# Nanobody substitutions against a bacterial ribonuclease P protein

Target, the protein component of bacterial ribonuclease P: MILRTHRFHGHNSLNFVYAKGSSFRASNMSLRVVLNQRRQAYRCAVVVSKKTSKSAVVRNRIRRRIFEQIRLNGEKIQKPWDIVVTVHSDQVAQVTSDELNTTLKKLLLQAGVLE

Starting nanobody, numbered sequentially along the chain: QVQLQESGGGLVQPGGSLRLSCAASGLDIDDAVVGWFRQAPGKEREFVAMINGLIDSIDYADSVKGRFTISRDNGKNTVYLQMDSLKPEDTAVYYCAAKEGIFGDFRPDSGFLSWGQGTQVTVSS

Here is the predicted structure of the unmutated complex.
């Protein structure tokens, strides 16, 4: 699981990402990112609404899966990126780890987050 | 209409525990930010704890960290505040507040925000 230092808390920092960030899209999720010059390390939030899945168990599974993939790519995230992943499909709970990594890595590369 | 109803307040001795409940209607706590605030007589309302259902994020005021725990029961659409190791300084009216969406805060100028009527917590020596 991703470390707490790499997680968002408080609402004001998410407002900055949506006001100043850039968006990148795949069919089942999207990525919004911005550099946060006040920080030394990246942080990530994963948005899964009830519109994506009515099951809290499924929503939490999606969050855990995405956080783990971000953690596995974390060594390549060398700048203090604020990263918001928004999930649009509950199929993200069921895709293989390889498929999930491929989608996330592509988005992160497109956004310039990975070196 | 969003309605929030607090319950669980009361009189307790220092070191005791209480659990507050905030039952929500007209709002889905899984897609909302729900928080607890408190106001002691003659003081400004202060932040205590919040839970963001969309990103599964929790925050606490420094004064309550390690003693208070915020949680939720999605089946009952209810948010709880477990208050342990209570001190006289915790005496206040406790309010539940909620806002739909992921990026609001509890400031009045941040869009829609609903408040409950409050529940009294008294910690007396």
């Amino acid at each position: 699981m991703i470390l707490r230092t790499h997680r968002f808390h408080g609402h004001n920092s998410l407002n900055f990402v949506y006001a100043k960030g850039s968006s990148f899209r795949a069919s089942n999720m999207s990525l919004r990112v911005v550099l946060n010059q006040r920080r030394q390390a990246y942080r990530c939030a994963v948005v899964v609404s009830k519109k994506t899945s009515k099951s809290a168990v499924v929503r939490n599974r999606i969050r855990r899966r995405i956080f783990e993939q971000i953690r596995l790519n974390g060594e390549k995230i060398q700048k203090p990126w604020d990263i918001v992943v928004t999930v649009h499909s509950d199929q993200v709970a069921q895709v293989t780890s390889d498929e999930l990594n491929t989608t996330l890595k592509k988005l992160l590369l497109q956004a310039g987050v990975l070196e | 209409q969003v309605q929030l109803q607090e319950s669980g307040g009361g009189l307790v001795q220092p070191g005791g525990s209480l659990r507050l409940s905030c039952a929500a209607s007209g709002l889905d706590i899984d897609d909302a930010v729900v928080g607890w605030f408190r106001q002691a007589p003659g003081k400004e309302r202060e932040f205590v704890a919040m839970i963001n259902g969309l990103i599964d994020s929790i925050d606490y005021a420094d004064s309550v960290k390690g003693r208070f725990t915020i949680s939720r029961d999605n089946g009952k659409n209810t948010v709880y505040l477990q208050m342990d190791s209570l001190k006289p300084e915790d005496t206040a009216v406790y309010y539940c507040a909620a806002k739909e969406g992921i990026f609001g805060d509890f400031r009045p100028d941040s869009g829609f925000l609903s408040w409950g009527q409050g529940t009294q917590v008294t910690v007396s020596s």

Every structure, and every gain, loss or tie in binding described here, is a computed estimate rather than a measurement.

## Variant 1: S110→G

S110→G, in the binder's CDR3, is predicted to strengthen binding relative to the starting design. Neither residue makes a persistent contact with the target, but binder I102 now reaches target L14 and binder F106 meets target H11. Glycine allows backbone angles that serine resists, so the loop may settle more easily against the surface. The variant becomes the best design so far.

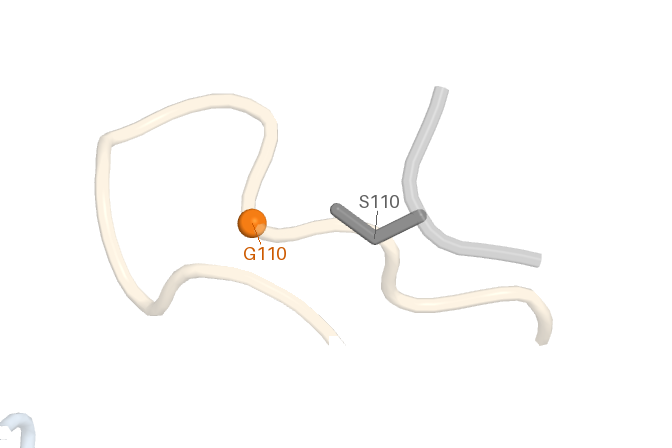
S110→G with the old binder laid onto the new pose and no target residue near enough to draw; close-ups show old side chains in gray, new ones in orange and target residues in blue. These views use one predicted model apiece and draw its polar contacts as dashes; only those that persist from model to model count as bonds in the text.

## Variant 2: L54→F + K99→R

With L54→F + K99→R, predicted affinity falls sharply from that of the best design so far. In CDR2, L54 lies against target V47 and S49, and its backbone hydrogen-bonds to the target's V48 backbone and to R63. K99, in CDR3, has no lasting contact. The variant cannot be placed reliably on the target, and neither substitution can be singled out. Both are dropped.

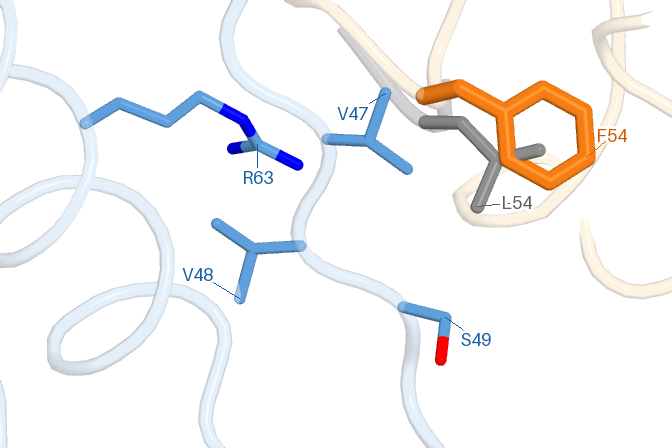
L54→F beside target V47, V48, S49 and R63.

## Variant 3: L54→F + L113→K

L54→F + L113→K is disfavored by the calculation. The second substitution puts a charge in place of a hydrophobic CDR3 residue that makes no regular contact with the target. The pose is again uncertain. Phenylalanine at 54 is common to this variant and the previous one, but each has a second change that could be responsible. The best design so far stands.

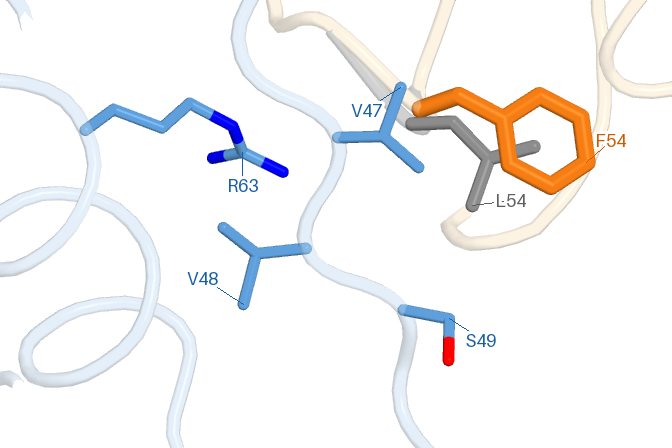
L54→F with target V47, V48, S49 and R63.

## Variant 4: L54→F + D56→I

The combination L54→F + D56→I is predicted to bind much worse. Binder D56 rests against R63, on a target helix, and isoleucine removes a negative charge from beside that arginine. This may be costly, but no dependable pose emerges and the two effects cannot be separated. Neither substitution is kept.

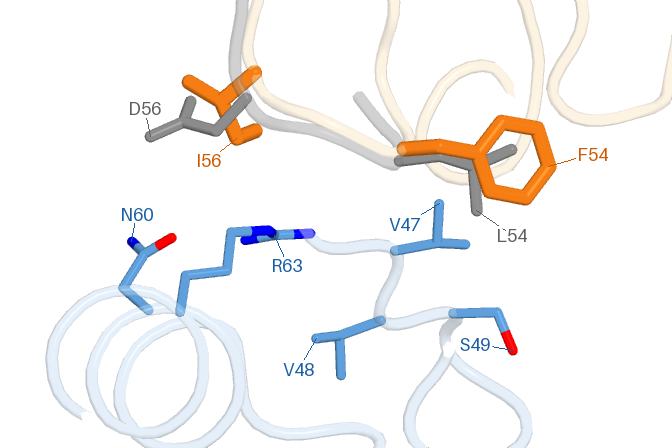
L54→F + D56→I near target V47, V48, S49, N60 and R63.

## Variant 5: I58→L + I102→W

Predicted affinity falls with I58→L + I102→W. In CDR2, I58 only grazes target G10, whereas I102 in CDR3 makes hydrophobic contact with L14 and Y18 of a target helix. Tryptophan may be too bulky there, although the paired change and an unresolved pose leave this open. The variant is discarded.

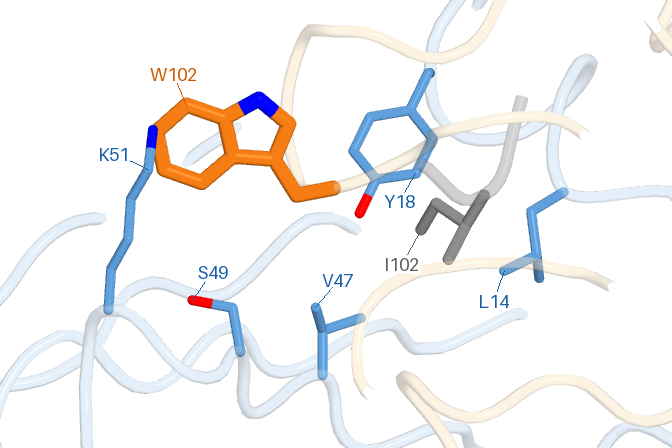
I102→W, with the variant laid onto the earlier design's pose, near target L14, Y18 and V47.

## Variant 6: D31→Y + D56→E + I102→W

D31→Y + D56→E + I102→W is strongly disfavored by the calculation. In CDR1, D31 sits against target S49 and K50 and hydrogen-bonds to the K50 backbone. Tyrosine removes its charge, glutamate lengthens the acid beside target R63, and tryptophan again enlarges position 102. With the binding mode uncertain, any of these could contribute, and none is retained.

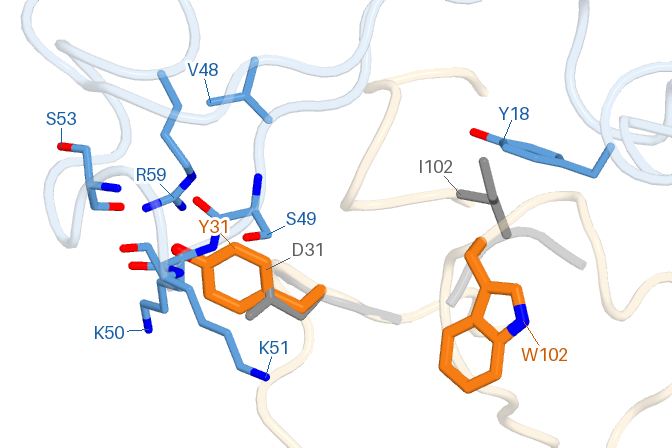
I102→W + D31→Y, with the variant laid onto the earlier design's pose, near target Y18, S49, K50 and K51.

## Variant 7: S57→I + K99→R + F103→G

S57→I + K99→R + F103→G is predicted to weaken binding greatly. Binder S57 hydrogen-bonds to the backbone of target G10, and binder F103 leans on target Y18. The variant gives up both a hydroxyl and an aromatic ring, and has no convincing pose. Either loss is a plausible cause, so little is learned about arginine at 99. The best design so far is unchanged.

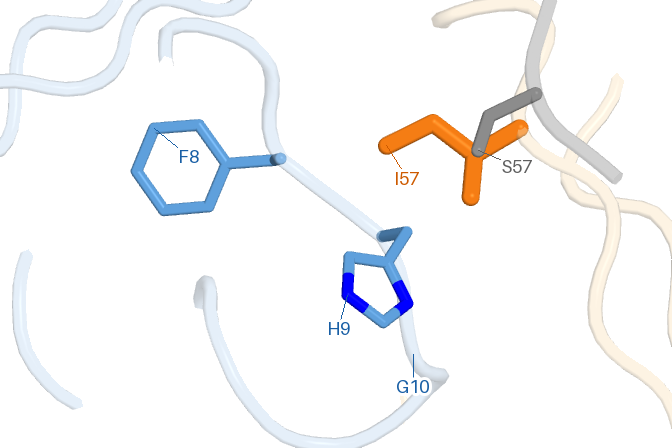
S57→I beside target F8, H9 and G10.

## Variant 8: D30→K + I55→Y

For D30→K + I55→Y, predicted affinity drops steeply. Binder D30 forms salt bridges with target K50 and R59, which a lysine would be expected to repel. Binder I55 lies on A45 and V47 of a target strand, where tyrosine would add bulk and a polar hydroxyl. The variant has no trustworthy pose to distinguish these explanations, and it is set aside.

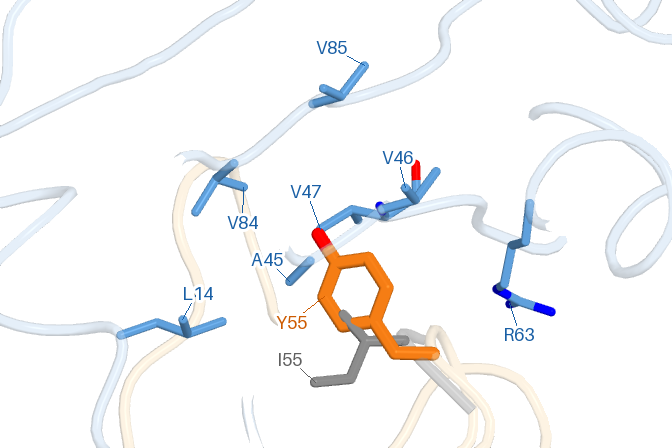
I55→Y, with the variant laid onto the earlier design's pose, near target L14, A45, V47 and V84.

## Variant 9: D56→Y

On its own, D56→Y is predicted to bind much worse. A large neutral ring replaces the aspartate against target R63, and the complex is no longer modelled reliably. The variants carrying isoleucine or glutamate here also lose, though alongside other changes. A short acidic side chain therefore seems to suit this position, and D56 stays.

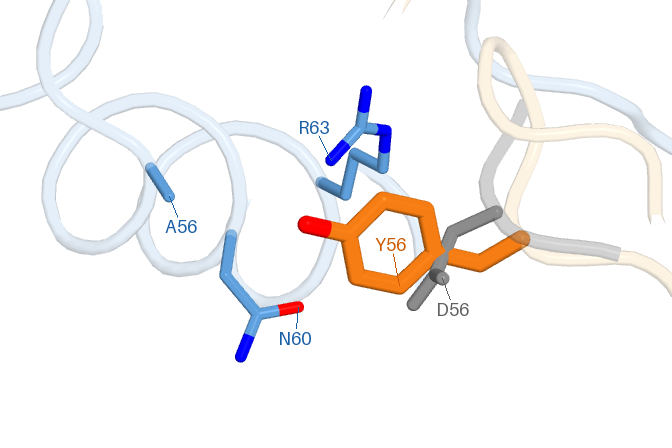
D56→Y near target A56, N60 and R63.

## Variant 10: S57→L + I58→P

The calculation strongly disfavors S57→L + I58→P. Leucine cannot offer a side-chain hydrogen bond to the backbone of target G10, as serine can. Proline next door removes a backbone NH and may distort CDR2. The pose is too uncertain to show which matters more, and both are dropped.

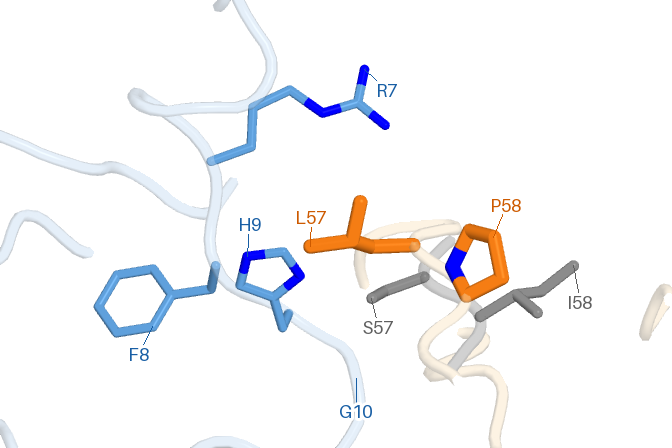
S57→L + I58→P beside target R7, F8, H9 and G10.

## Variant 11: D30→W

D30→W alone is predicted to weaken binding severely. Tryptophan cannot form the aspartate's salt bridges with target K50 and R59, and no well-defined pose results. Together with the lysine in variant 8, this suggests that the basic patch calls for a negative charge. D30 remains.

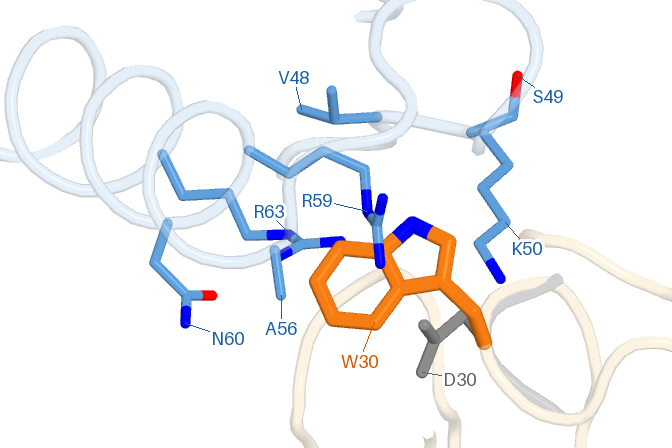
D30→W, with the variant laid onto the earlier design's pose, near target K50, R59 and R63.

## Variant 12: K99→R + D105→P

Predicted affinity rises with K99→R + D105→P, both in CDR3. Position 99 has no persistent target contact before or after. P105 brushes target N15, where D105 had no regular partner, while binder F106 loses its close contact with target H11. These small shifts do not explain the gain. Proline may stiffen the loop in a useful shape, but neither substitution is isolated. Both join S110→G in the best design so far.

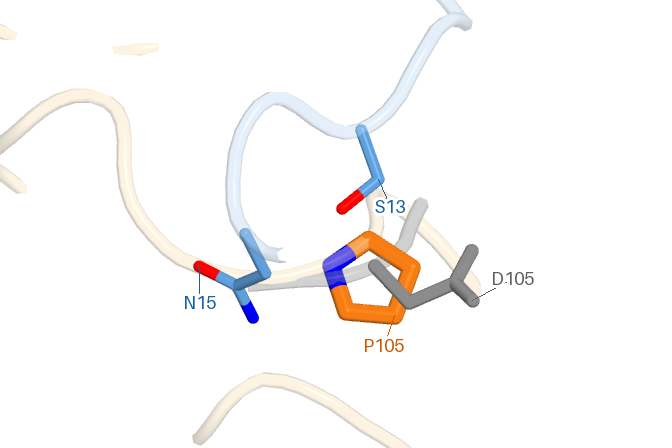
D105→P near target S13 and N15.

## Variant 13: L54→H + I102→K

L54→H + I102→K is predicted to bind far worse than the updated design. Binder L54 covers target V47 and S49, and binder I102 touches target L14 and Y18. Placing polar or charged groups on this largely nonpolar surface probably costs hydration with little return. The variant's placement is unreliable, and it is not carried forward.

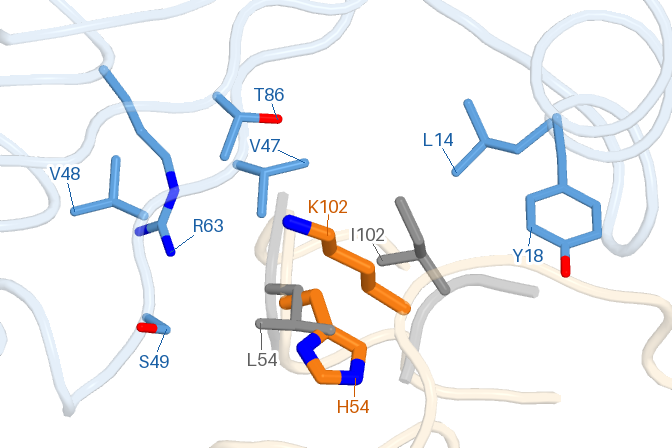
L54→H + I102→K among target L14, Y18, V47, S49 and R63.

## Variant 14: L113→K

With L113→K alone, predicted affinity falls sharply. Neither residue holds a contact with the target, yet binder M50 loses target H11 and binder I102 loses target Y18, while binder F106 regains H11. The leucine may support the shape of CDR3 from within the nanobody, so it stays. This substitution could also account for the loss in variant 3.

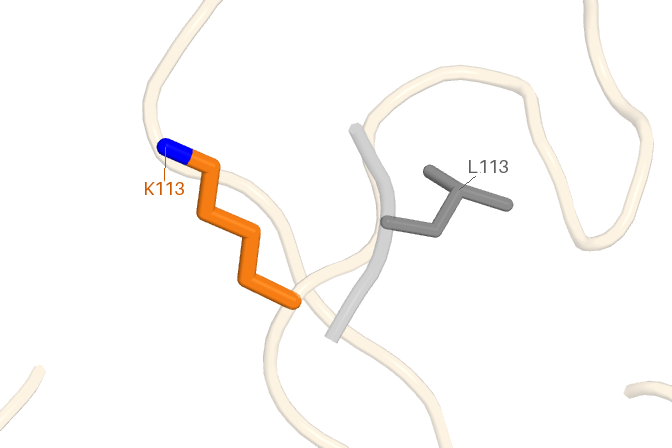
L113→K, with no target residue close enough to draw.

## Variant 15: F106→P

F106→P is heavily disfavored by the calculation. The phenylalanine touches target H11 only lightly, and proline loses even that. Framework R72 of the binder also comes near target R63, bringing like charges together. So faint a contact hardly explains the loss, and a second proline directly after P105 may instead bend CDR3 unfavorably. F106 is kept.

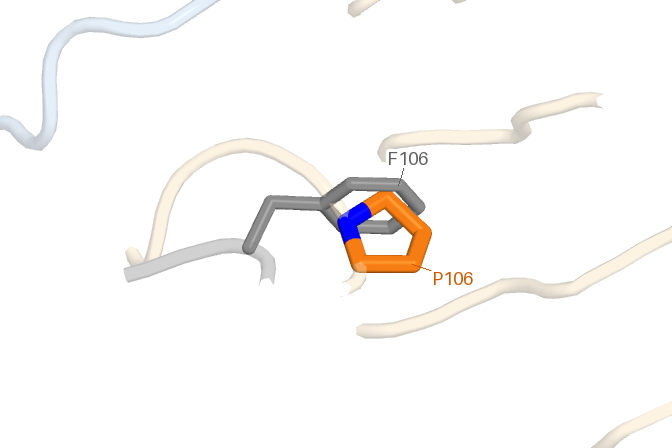
F106→P, with no target residue near enough to be shown.

## Variant 16: G53→A + L54→F + I102→P

G53→A + L54→F + I102→P is predicted to strengthen binding greatly. Binder A53 and F54 preserve the backbone hydrogen bonds to target R63. F54 also keeps the backbone bond to target V48 and the contact with S49, but leaves V47. Binder P102 takes up V47, giving up the isoleucine's contacts with target L14 and Y18.

Elsewhere, binder I55 reaches target L14, framework F37 meets target H11, and binder D59 hydrogen-bonds to the target's G10 backbone. Binder D28 loses its close packing against target K50.

The compact proline may make room for the phenylalanine, which would fit the losses in variants 2 to 4, where I102 is still present. No substitution can be credited alone, and all three enter the best design so far.

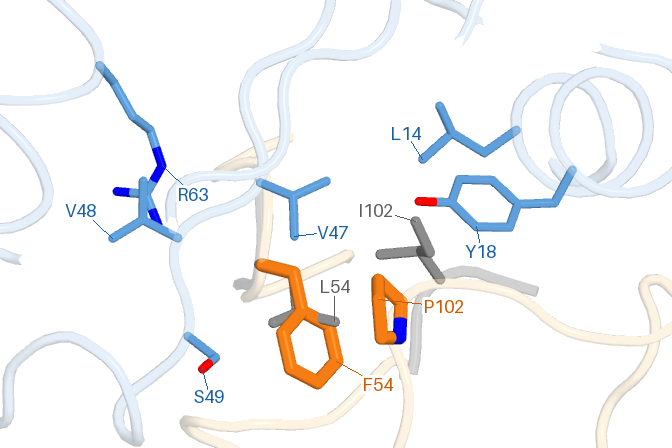
L54→F + I102→P among target L14, Y18, V47, V48, S49 and R63.

## Variant 17: F54→Y + G104→R

Against this new design, F54→Y + G104→R is predicted to bind worse. Y54 keeps the phenylalanine's contacts, but R104 loses the backbone hydrogen bond that G104 makes to target N15. Binder P105 still touches N15 but loses its own backbone bond to it. Binder F37 leaves target H11, and binder D59 shifts its hydrogen bonding from target G10 to H11. The pattern suggests that the CDR3 turn needs glycine, though the tyrosine is not cleared. Neither is kept.

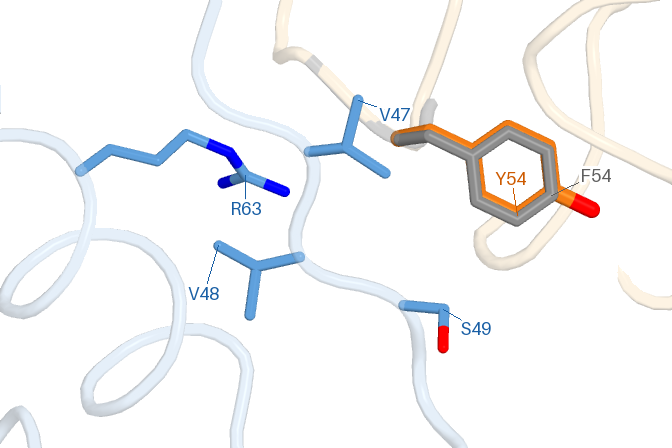
F54→Y beside target V47, V48, S49 and R63.

## Variant 18: I55→L

I55→L leaves predicted affinity essentially unchanged. Leucine keeps the contacts with target L14, A45 and V47 and loses only V46. This hydrophobic patch appears to accept either branching pattern in a side chain of this size. With no clear gain, I55 stays.

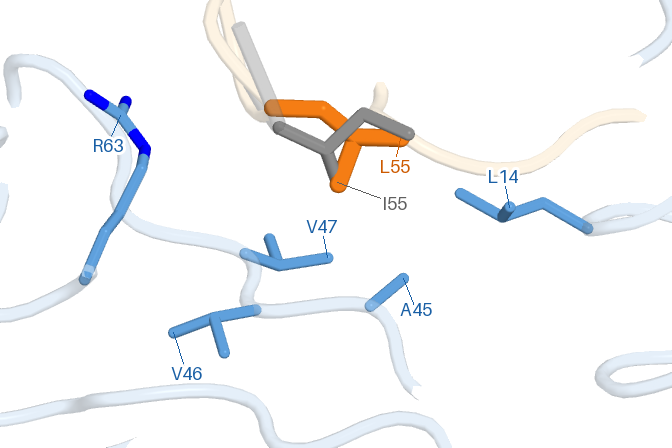
I55→L against target L14, A45, V46, V47 and R63.

## Variant 19: D59→E + R99→K + F103→Y

D59→E + R99→K + F103→Y lowers predicted affinity steeply. Binder E59 keeps the aspartate's contacts with target H9 and G10 and adds H11. However, K99 lacks the hydrogen bond that R99 now makes to target N15, and Y103 holds only Y18, where F103 also reaches target L14 and V84.

Binder P105 loses its bond to N15, F106 leaves target N12 and F37 leaves target H11, although D28 regains its packing against target K50. A loosened CDR3 is a likely cause, but the substitutions are not separated, and all are dropped.

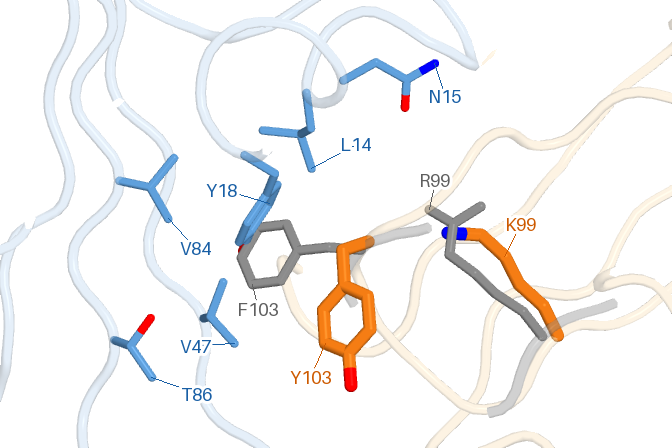
F103→Y + R99→K near target L14, N15, Y18 and V84.

## What the target wants from a binder

The best design overall is variant 16, which carries G53→A + L54→F + K99→R + I102→P + D105→P + S110→G. It has a confidently modelled interface and is predicted to bind far better than the starting nanobody.

Final sequence: QVQLQESGGGLVQPGGSLRLSCAASGLDIDDAVVGWFRQAPGKEREFVAMINAFIDSIDYADSVKGRFTISRDNGKNTVYLQMDSLKPEDTAVYYCAAREGPFGPFRPDGGFLSWGQGTQVTVSS

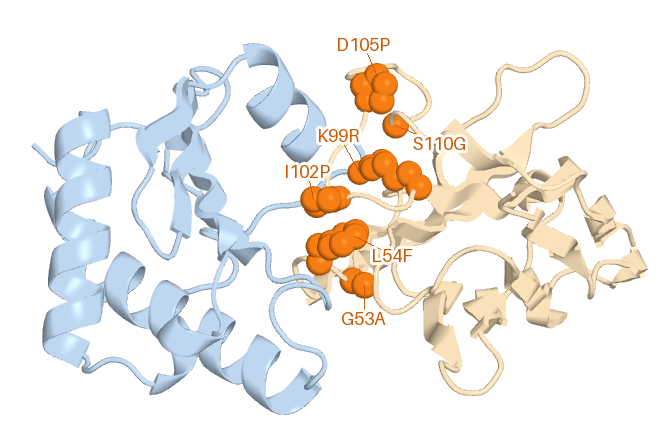
The final complex, with the target pale blue, the binder pale orange and side chains that differ from the start as orange spheres.

The predictions favor short acidic side chains facing the target's basic residues. Binder D28, D30 and D31 form salt bridges with target K50, R59 and K51, respectively, and binder D56 lies against target R63. Large aromatics at 30 or 56 are strongly disfavored.

At the center, they favor hydrophobic side chains over target L14, Y18, A45, V47 and V84: isoleucine or leucine at binder position 55, phenylalanine at 103, and proline at 102 in company with A53 and F54. The backbone at 53 and 54 anchors CDR2 to target R63 and V48. Every variant with tryptophan or lysine at 102 loses, though always with other changes.

Around target H9 to F16, the predictions favor preserving the shape of CDR3. Binder R99 and the backbones of G104, P105 and G110 hydrogen-bond to target N15, and binder F106 rests on N12, N15 and F16. Binder F37, F47 and M50 surround target H11, while binder D59 holds G10. Proline at 106 and lysine at 113 are best avoided: even positions with little direct contact can carry a large predicted cost.